# Designing a minibinder for a bacterial ribosomal protein

A lone tryptophan marks the site on this bacterial ribosomal protein, where a small hydrophobic patch lies among the acidic side chains of a helical surface. The binder is a helical miniprotein of 77 residues.

Target: MRGHRDLKVYQSVYRLAMEIFNESKIFPKEERYSLTDQVRRSSRSVAANIAEGYRKRRYPNMFVSKMADADSEATETQVWLDFACDCDYLSQERRDKLVSGYEEVGRMLGSMMSTPEKFKI

Starting binder: QMEKYKKYFRDLYEFLAQFADKASPEARKALEELGKAINNPDSTLPEKMEALKKAFRSGRLDGQYVSFSGFRKELSQ

Computed backbone of the complex, before any changes:
Amino acid sequence: MRGHRDLKVYQSVYRLAMEIFNESKIFPKEERYSLTDQVRRSSRSVAANIAEGYRKRRYPNMFVSKMADADSEATETQVWLDFACDCDYLSQERRDKLVSGYEEVGRMLGSMMSTPEKFKI
Amino acid sequence: QMEKYKKYFRDLYEFLAQFADKASPEARKALEELGKAINNPDSTLPEKMEALKKAFRSGRLDGQYVSFSGFRKELSQ
């Protein structure tokens, strides 16, 4: 079945969420219900919002709204990555690689929000 | 750790505030709410984050060129 899984941006955020899941396995257990939970939730939420927005692409305003939600979750995820790096849970090299991925996601989401008619069905 | 987070949120607030003159009423309200959340000692970290997300979302939809990558570029200078 064809769907949101064919979107380059979806594939990217799914991969980034899995990378964050794996990186966060070594975060201290005192962060289990705080930073670790928050960054896993926000990174997964990016993917969920993109999938929902794609399903709603018949309605451009709803499509843009869900892509803006995805962008907000990507922003939140980057804040948590900066915190993880500043707390020495995540190396600067790993943080920079993940952030670079989310910067590319942000460019793709911005393009989608600017031209929703390209996705209208 | 909380002191590091407070400075980070203040830097983010200041970044967004430079666009306040061009902001829609909705974006200005979101920025005001972020400022209140940052300065409220009873506000939790999730509450501050939610206010931040709303401020960035509103600025991005206003047609302002507000983006998190812009914030990061300013920090790197």
């Amino acid at each position: 079945m064809r769907g949101h899984r064919d979107l380059k941006v979806y594939q990217s955020v799914y991969r980034l969420a899995m990378e964050i899941f794996n990186e966060s396995k070594i975060f201290p257990k005192e962060e289990r219900y705080s930073l670790t939970d928050q960054v896993r939730r926000s990174s997964r939420s990016v993917a969920a919002n993109i999938a929902e927005g794609y399903r709603k692409r018949r309605y451009p305003n709803m499509f843009v709204s869900k892509m803006a939600d995805a962008d907000s979750e990507a922003t939140e995820t980057q804040v948590w990555l900066d915190f993880a790096c500043d707390c020495d849970y995540l190396s600067q090299e790993r943080r920079d690689k993940l952030v670079s991925g989310y910067e590319e996601v942000g460019r793709m989401l911005g393009s989608m929000m600017s031209t929703p008619e390209k996705f209208k069905i | 750790q909380m002191e590091k987070y407070k400075k980070y949120f203040r830097d983010l607030y200041e970044f967004l505030a430079q666009f306040a003159d061009k902001a829609s009423p909705e974006a200005r309200k979101a920025l005001e709410e972020l400022g209140k959340a940052i300065n409220n000692p009873d506000s939790t970290l999730p509450e501050k984050m939610e206010a931040l997300k709303k401020a960035f979302r509103s600025g991005r939809l206003d047609g302002q060129y507000v983006s998190f990558s812009g914030f990061r570029k300013e920090l790197s200078q």

All structures and effects on binding described here come from computation, not experiment. Each candidate mutates the current lead, initially the starting binder, and is compared with it.

## Candidate 1

Problem: What follows from Arg57Gly in the binder's third helix?

Solution: The candidate is predicted to bind far more weakly. Arg57 hydrogen-bonds to the side chain and backbone of target Ser65, rests on Ala68 and forms a salt bridge with Asp69. Glycine only grazes target Ala68 and Ser72, and binder residues 60, 61 and 69 also lose packing, suggesting that the arginine steadies its surroundings.

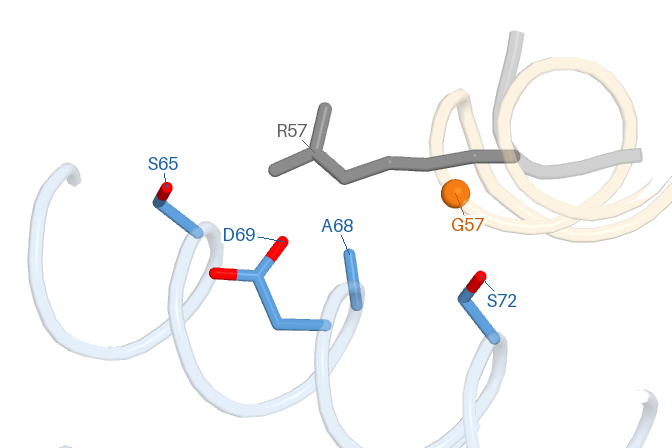
Arg57Gly near target Ser65, Ala68, Asp69 and Ser72, with the old side chain gray, the new one orange and target residues blue. Each close-up shows one of several predicted models, with close polar atoms joined by dashes; some don't hold up in repeat predictions, and the text doesn't count them.

## Candidate 2

Problem: How does Phe56Trp, in the third helix, fare?

Solution: It outperforms the starting binder in silico and becomes the current lead. Phenylalanine simply lies against target Thr75. Tryptophan keeps that contact and adds hydrogen bonds to target Asp71 and Thr75, so its ring NH probably suits this polar spot. The backbone at binder Phe68 and Ser69 also gains hydrogen bonds to target Glu103.

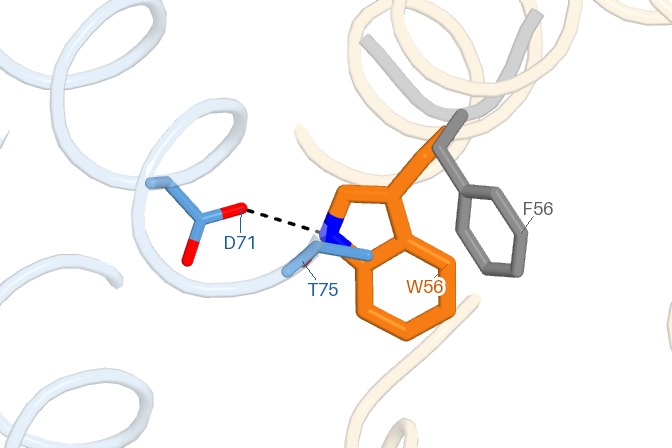
Phe56Trp beside target Asp71 and Thr75.

## Candidate 3

Problem: What does Phe9Lys/Arg57Tyr/Leu61Ser do to the first and third helices' fit?

Solution: Predicted binding is much weaker, and no reliable docking emerges. The mutations remove Arg57's polar network, Leu61's packing on target Ala68 and Phe9's light contact with target Phe83. Losing the arginine could suffice, but the effects cannot be separated.

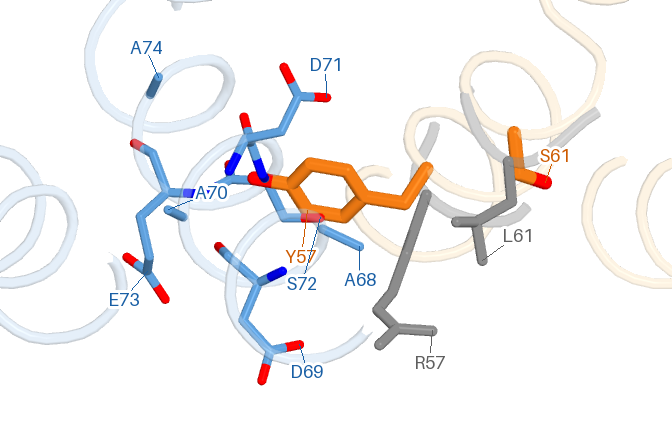
Arg57Tyr and Leu61Ser, overlaid on the current lead's pose, near target Ala68, Asp69 and Ser72.

## Candidate 4

Problem: What comes of Tyr8Thr/Leu45Met/Arg72Lys, in the first, third and fourth helices?

Solution: The trio underperforms badly in silico. Tyr8 covers target Val79, Asp82 and Phe83 and hydrogen-bonds to Asp82, whereas threonine reaches only Phe83. Lys72 keeps the salt bridge to target Asp82, loses the one to Asp86 and sits near the like-charged Arg95. Met45 meets target Trp80 as leucine does, making the other mutations likelier causes.

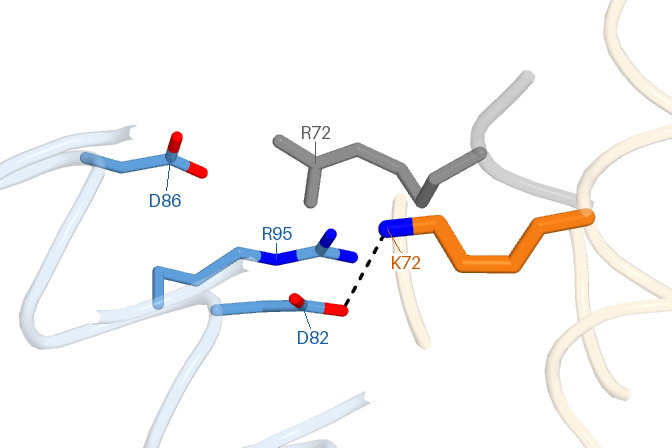
Arg72Lys with target Asp82, Asp86 and Arg95.

## Candidate 5

Problem: What is the effect of Arg72Leu in the fourth helix?

Solution: It is predicted to be strongly deleterious. Leucine gives up the salt bridges to target Asp82 and Asp86 and merely brushes Asp82 and Val99. This acidic patch appears to need a long, positive side chain.

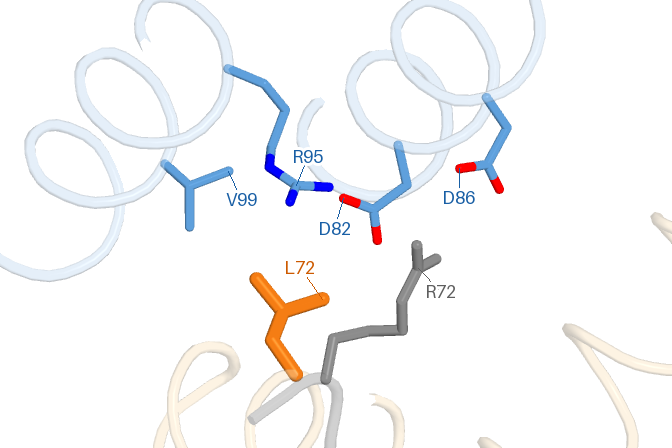
Arg72Leu with target Asp82, Asp86, Arg95 and Val99.

## Candidate 6

Problem: How does Val66Pro/Phe68Met, in a loop and the adjoining fourth helix, compare?

Solution: The pair is predicted to be neutral and is not kept. Methionine preserves Phe68's packing on target Thr75 and Gln78 and its backbone bond to Glu103, though not its contact with Val79. Proline loses only a glancing contact with target Glu103. Neither loss seems to matter much.

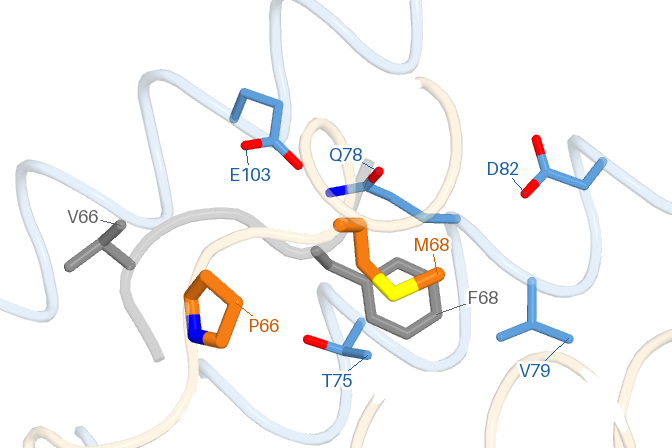
Phe68Met and Val66Pro near target Thr75, Gln78, Val79 and Glu103.

## Candidate 7

Problem: What happens with Tyr5Ile/Arg57Lys, in the first and third helices?

Solution: The candidate falls far below the current lead in silico. Lysine still reaches target Ser65, Ala68 and Asp69 but misses Ser65's backbone. Ile5, like tyrosine, lies against target Phe83. Hydrogen bonds from binder Lys4 to the target's Asp86 backbone, and from binder Phe68's backbone to target Glu103, disappear.

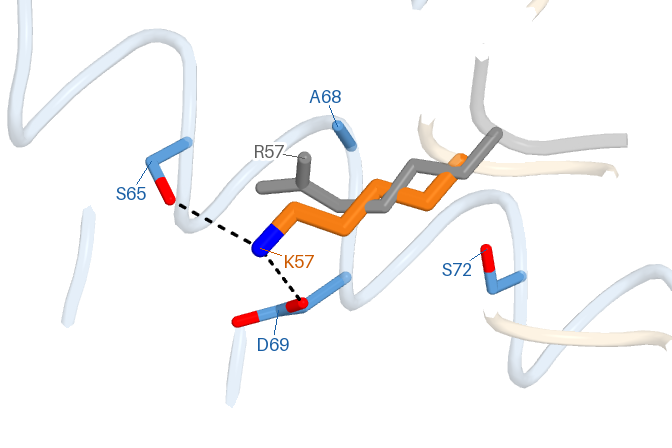
Arg57Lys with target Ser65, Ala68, Asp69 and Ser72.

## Candidate 8

Problem: What does Tyr5Ile do alone?

Solution: It is predicted to weaken binding, though less than the preceding pair. Contact with target Phe83 persists, but binder Lys4 and Phe68 lose the same hydrogen bonds. The pair's extra penalty therefore points to Arg57Lys: charge alone seems not to replace arginine's branched hydrogen-bonding tip.

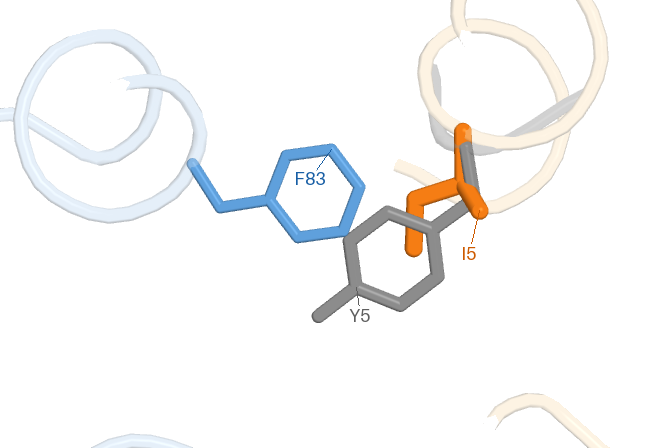
Tyr5Ile beside target Phe83.

## Candidate 9

Problem: How does Arg57Asn/Phe71Asp/Leu75Trp, spanning the third and fourth helices, perform?

Solution: Much weaker binding is predicted. Asparagine, probably too short, only skims target Ala68 and Asp69. Position 71 loses its faint contact with target Asp82, and position 75 stays off the interface. Binder Ser67 gains packing on target Gly106, but Trp56's hydrogen bond to target Thr75 and the backbone bonds to target Glu103 vanish.

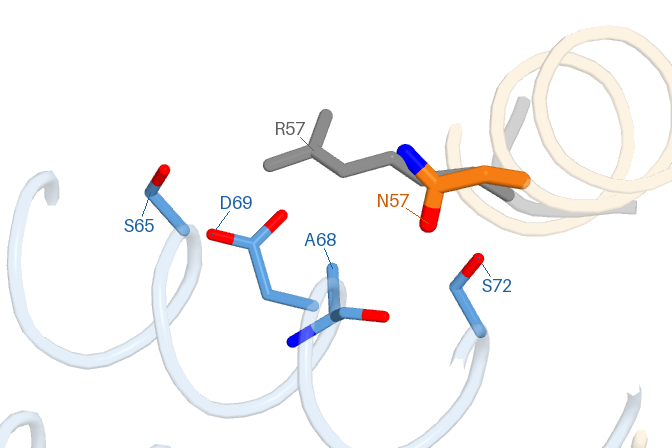
Arg57Asn with target Ser65, Ala68, Asp69 and Ser72.

## Candidate 10

Problem: What does Phe15Tyr in the first helix change?

Solution: Predicted binding is about the same, and the current lead stays. Neither ring makes lasting contact with the target, so the added hydroxyl presumably finds no partner there.

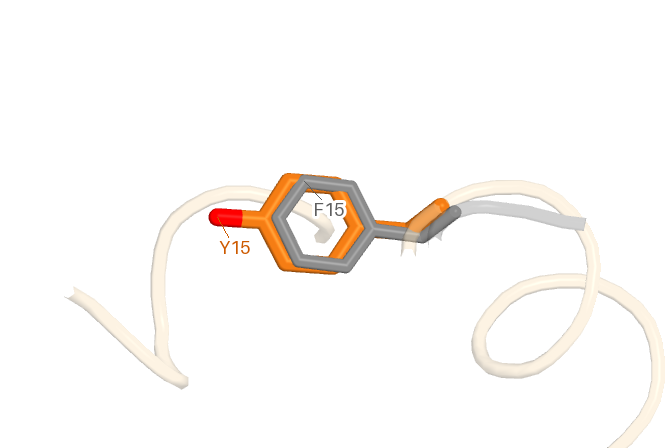
Phe15Tyr, with no target residue near enough to draw.

## Candidate 11

Problem: What results from Leu34Phe/Pro46Gln/Phe68Met, in the second, third and fourth helices?

Solution: This candidate is predicted to bind more tightly and becomes the current lead. Gln46 lightly touches target Gln38, Glu76 and Trp80, where proline has no stable contact. Met68 behaves as in candidate 6, position 34 stays off the interface, and binder Glu50 now lies near the like-charged target Glu76. These contacts do not clearly explain the gain or single out a mutation.

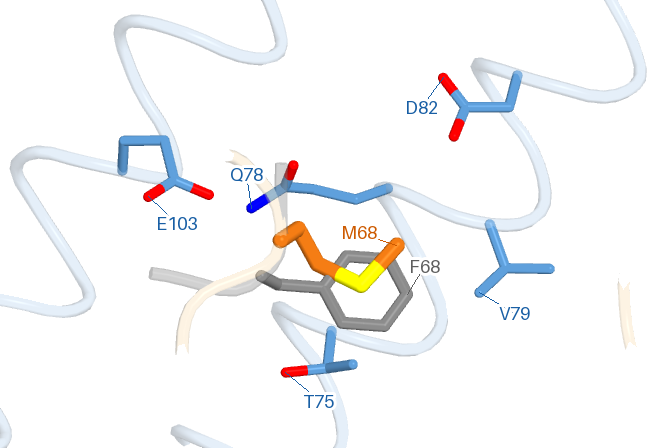
Phe68Met near target Thr75, Gln78, Val79 and Glu103.

## Candidate 12

Problem: What is the consequence of Arg60Glu in the third helix?

Solution: The mutation is predicted to be highly deleterious. Arg60 forms a salt bridge with target Asp71 and a hydrogen bond to Gly106's backbone. Glutamate lies against target Asp71 and Met113 but makes neither bond, and likely repels the aspartate. Binder Ser69 also loses a hydrogen bond to target Glu103.

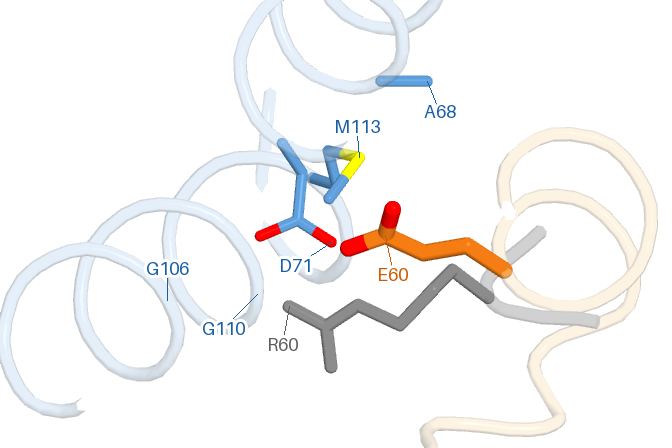
Arg60Glu with target Asp71, Gly106 and Met113.

## Candidate 13

Problem: Where does Leu45Ile/Leu52Phe/Lys53Arg, all in the third helix, stand?

Solution: It draws level in silico and is not adopted. Ile45 still meets target Trp80, and Phe52 packs against target Thr75 and Val79, where leucine only grazes Val79. Arg53 retains lysine's salt bridges to target Glu73 and Glu76 but drops a backbone bond to Ser72. The conserved chemistry may explain the tie.

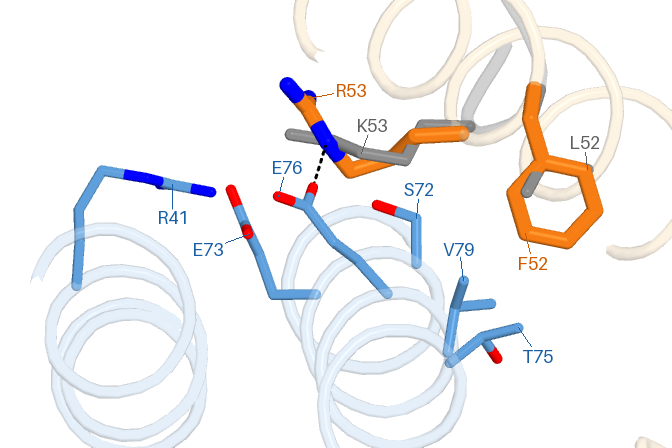
Lys53Arg and Leu52Phe near target Ser72, Glu73, Thr75, Glu76 and Val79.

## Candidate 14

Problem: How does Tyr5Ile fare on the current lead?

Solution: Here it is predicted to be neutral and is not kept. Isoleucine again rests on target Phe83, but no contacts are lost elsewhere, unlike in candidate 8. Its cost apparently depends on the rest of the binder.

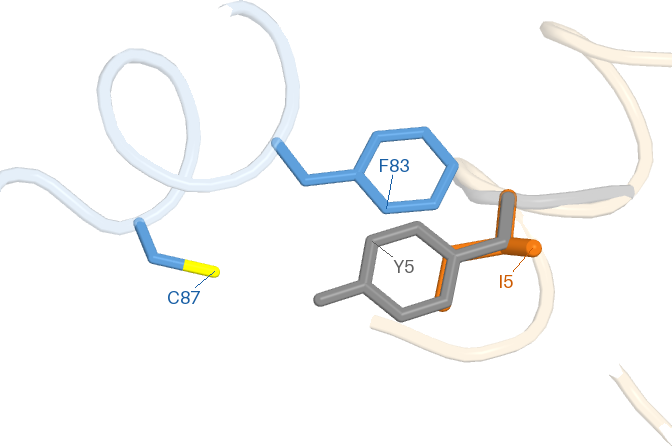
Tyr5Ile beside target Phe83 and Cys87.

## Candidate 15

Problem: What does Gln64Leu, in the loop before the fourth helix, do?

Solution: Predicted binding hardly changes, so the current lead stands. Neither side chain holds a target contact. Binder Ser67 gains a hydrogen bond to target Glu103 as Ser69 loses packing there, and binder Arg72 trades target Gln78 and Val99 for Asp86. These shifts may cancel.

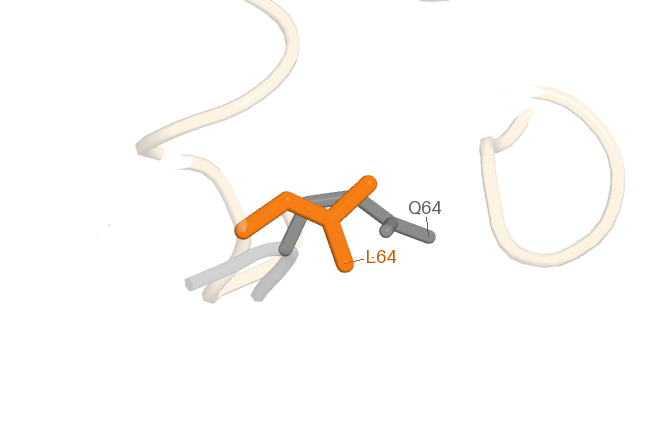
Gln64Leu, with no target residue within drawing range.

## Candidate 16

Problem: What is the outcome of Arg57Thr in the third helix?

Solution: It underperforms by a wide margin in silico. Like glycine, threonine just brushes target Ala68 and Ser72, abandoning Ser65 and Asp69, probably for lack of reach and charge. Binder Ser69 also loses a hydrogen bond to target Glu103.

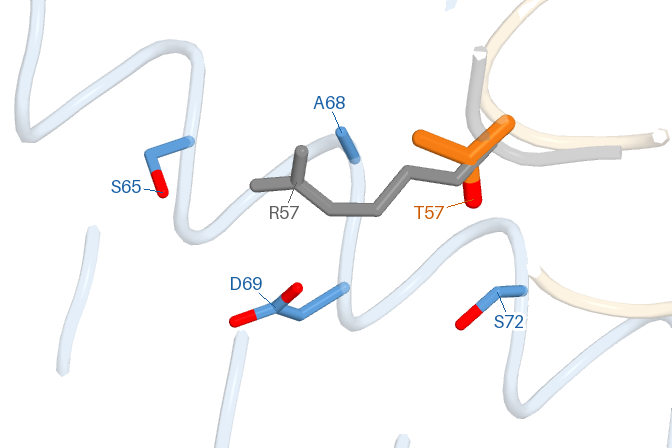
Arg57Thr with target Ser65, Ala68, Asp69 and Ser72.

## Candidate 17

Problem: What follows from Trp56Tyr/Arg60Tyr/Ser69His, in the third and fourth helices?

Solution: Far weaker binding is predicted, with no trustworthy placement on the target. Trp56 and Arg60, which both engage target Asp71, are replaced along with Ser69, a partner of target Glu103. Losing the salt bridge plausibly contributes, though no mutation is isolated.

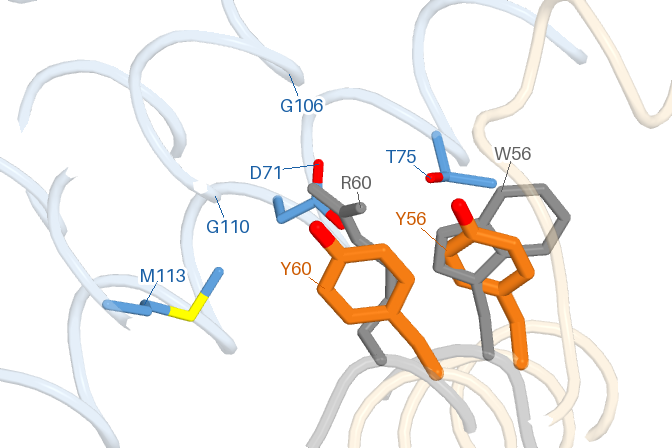
Arg60Tyr and Trp56Tyr near target Asp71, Thr75, Gly106 and Met113.

## Candidate 18

Problem: How does Leu45Asn/Lys53Tyr, in the third helix, turn out?

Solution: The pair is predicted to be severely deleterious, and its binding mode is uncertain. Polar asparagine replaces the leucine on target Trp80, and tyrosine removes the charge paired with target Glu73 and Glu76. Either could be responsible, since candidate 13 preserves both chemistries without a penalty.

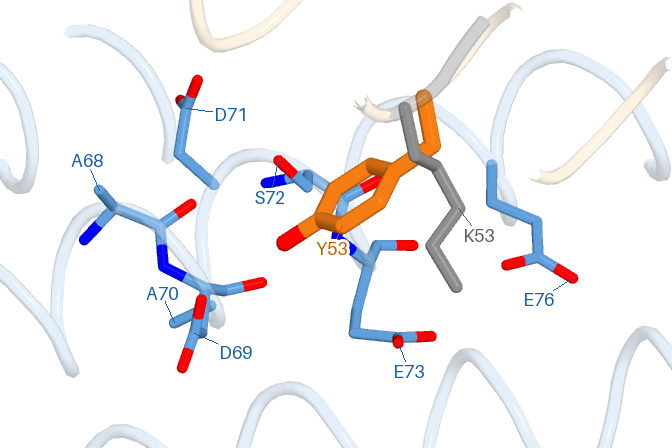
Lys53Tyr, overlaid on the current lead's pose, near target Ser72, Glu73 and Glu76.

## Candidate 19

Problem: What does Lys48Met/Ser69Gly, in the third and fourth helices, bring?

Solution: The candidate outperforms the current lead in silico and replaces it. Glycine gives up serine's side-chain contacts with target Glu103 but keeps the backbone hydrogen bond. Position 48 stays off the interface, while binder Phe9 gains packing on target Val79. The contacts leave the gain largely unexplained, and neither mutation can take sole credit.

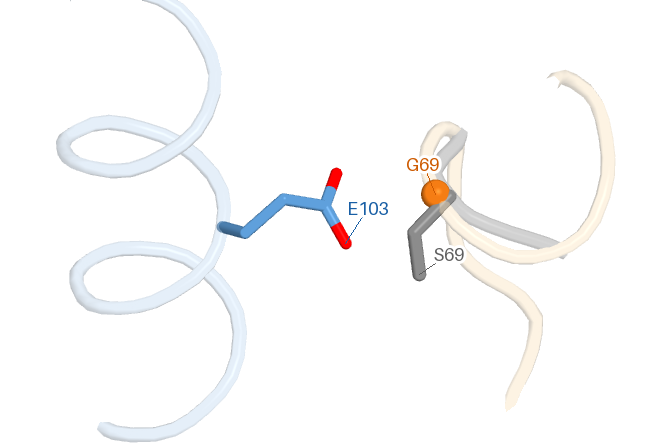
Ser69Gly beside target Glu103.

## What the target wants

Candidate 19 is the best design overall, carrying Leu34Phe/Pro46Gln/Lys48Met/Phe56Trp/Phe68Met/Ser69Gly. Its interface is modelled with confidence, and it is predicted to bind far more tightly than the starting binder.

Final binder: QMEKYKKYFRDLYEFLAQFADKASPEARKALEEFGKAINNPDSTLQEMMEALKKAWRSGRLDGQYVSMGGFRKELSQ

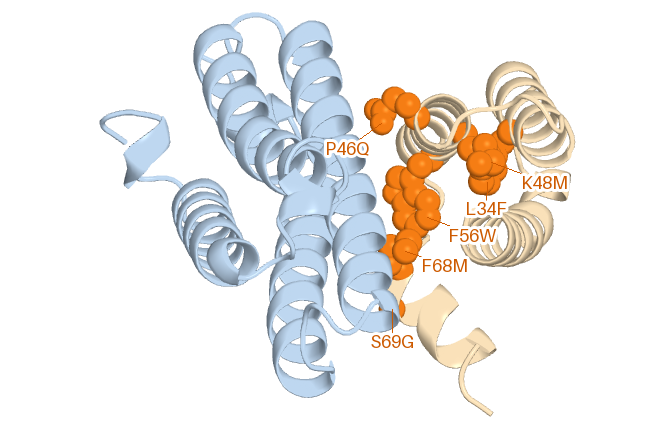
The final complex, with the target pale blue, the binder pale orange and side chains that differ from the start as orange spheres.

The predictions favor long, positive side chains facing the target's acids: binder Arg57 at target Ser65 and Asp69, Arg60 at Asp71, Arg72 at Asp82, and lysine or arginine at position 53 for Glu73 and Glu76. At binder position 56 they favor tryptophan, which both packs and hydrogen-bonds.

In the models, the target's hydrophobic patch of Val79, Trp80 and Phe83 takes nonpolar or aromatic residues at binder positions 5, 8, 9, 45 and 49, with Tyr8 also bonding to target Asp82. Binder position 68 accepts methionine or phenylalanine, and the backbone there and at position 69 engages target Glu103.

The predictions argue against replacing binder Arg57, even with lysine, placing an acid at position 60 or removing the charge at position 72. On evidence from combined mutations only, they also discourage shrinking Tyr8, making position 45 polar or neutralizing position 53.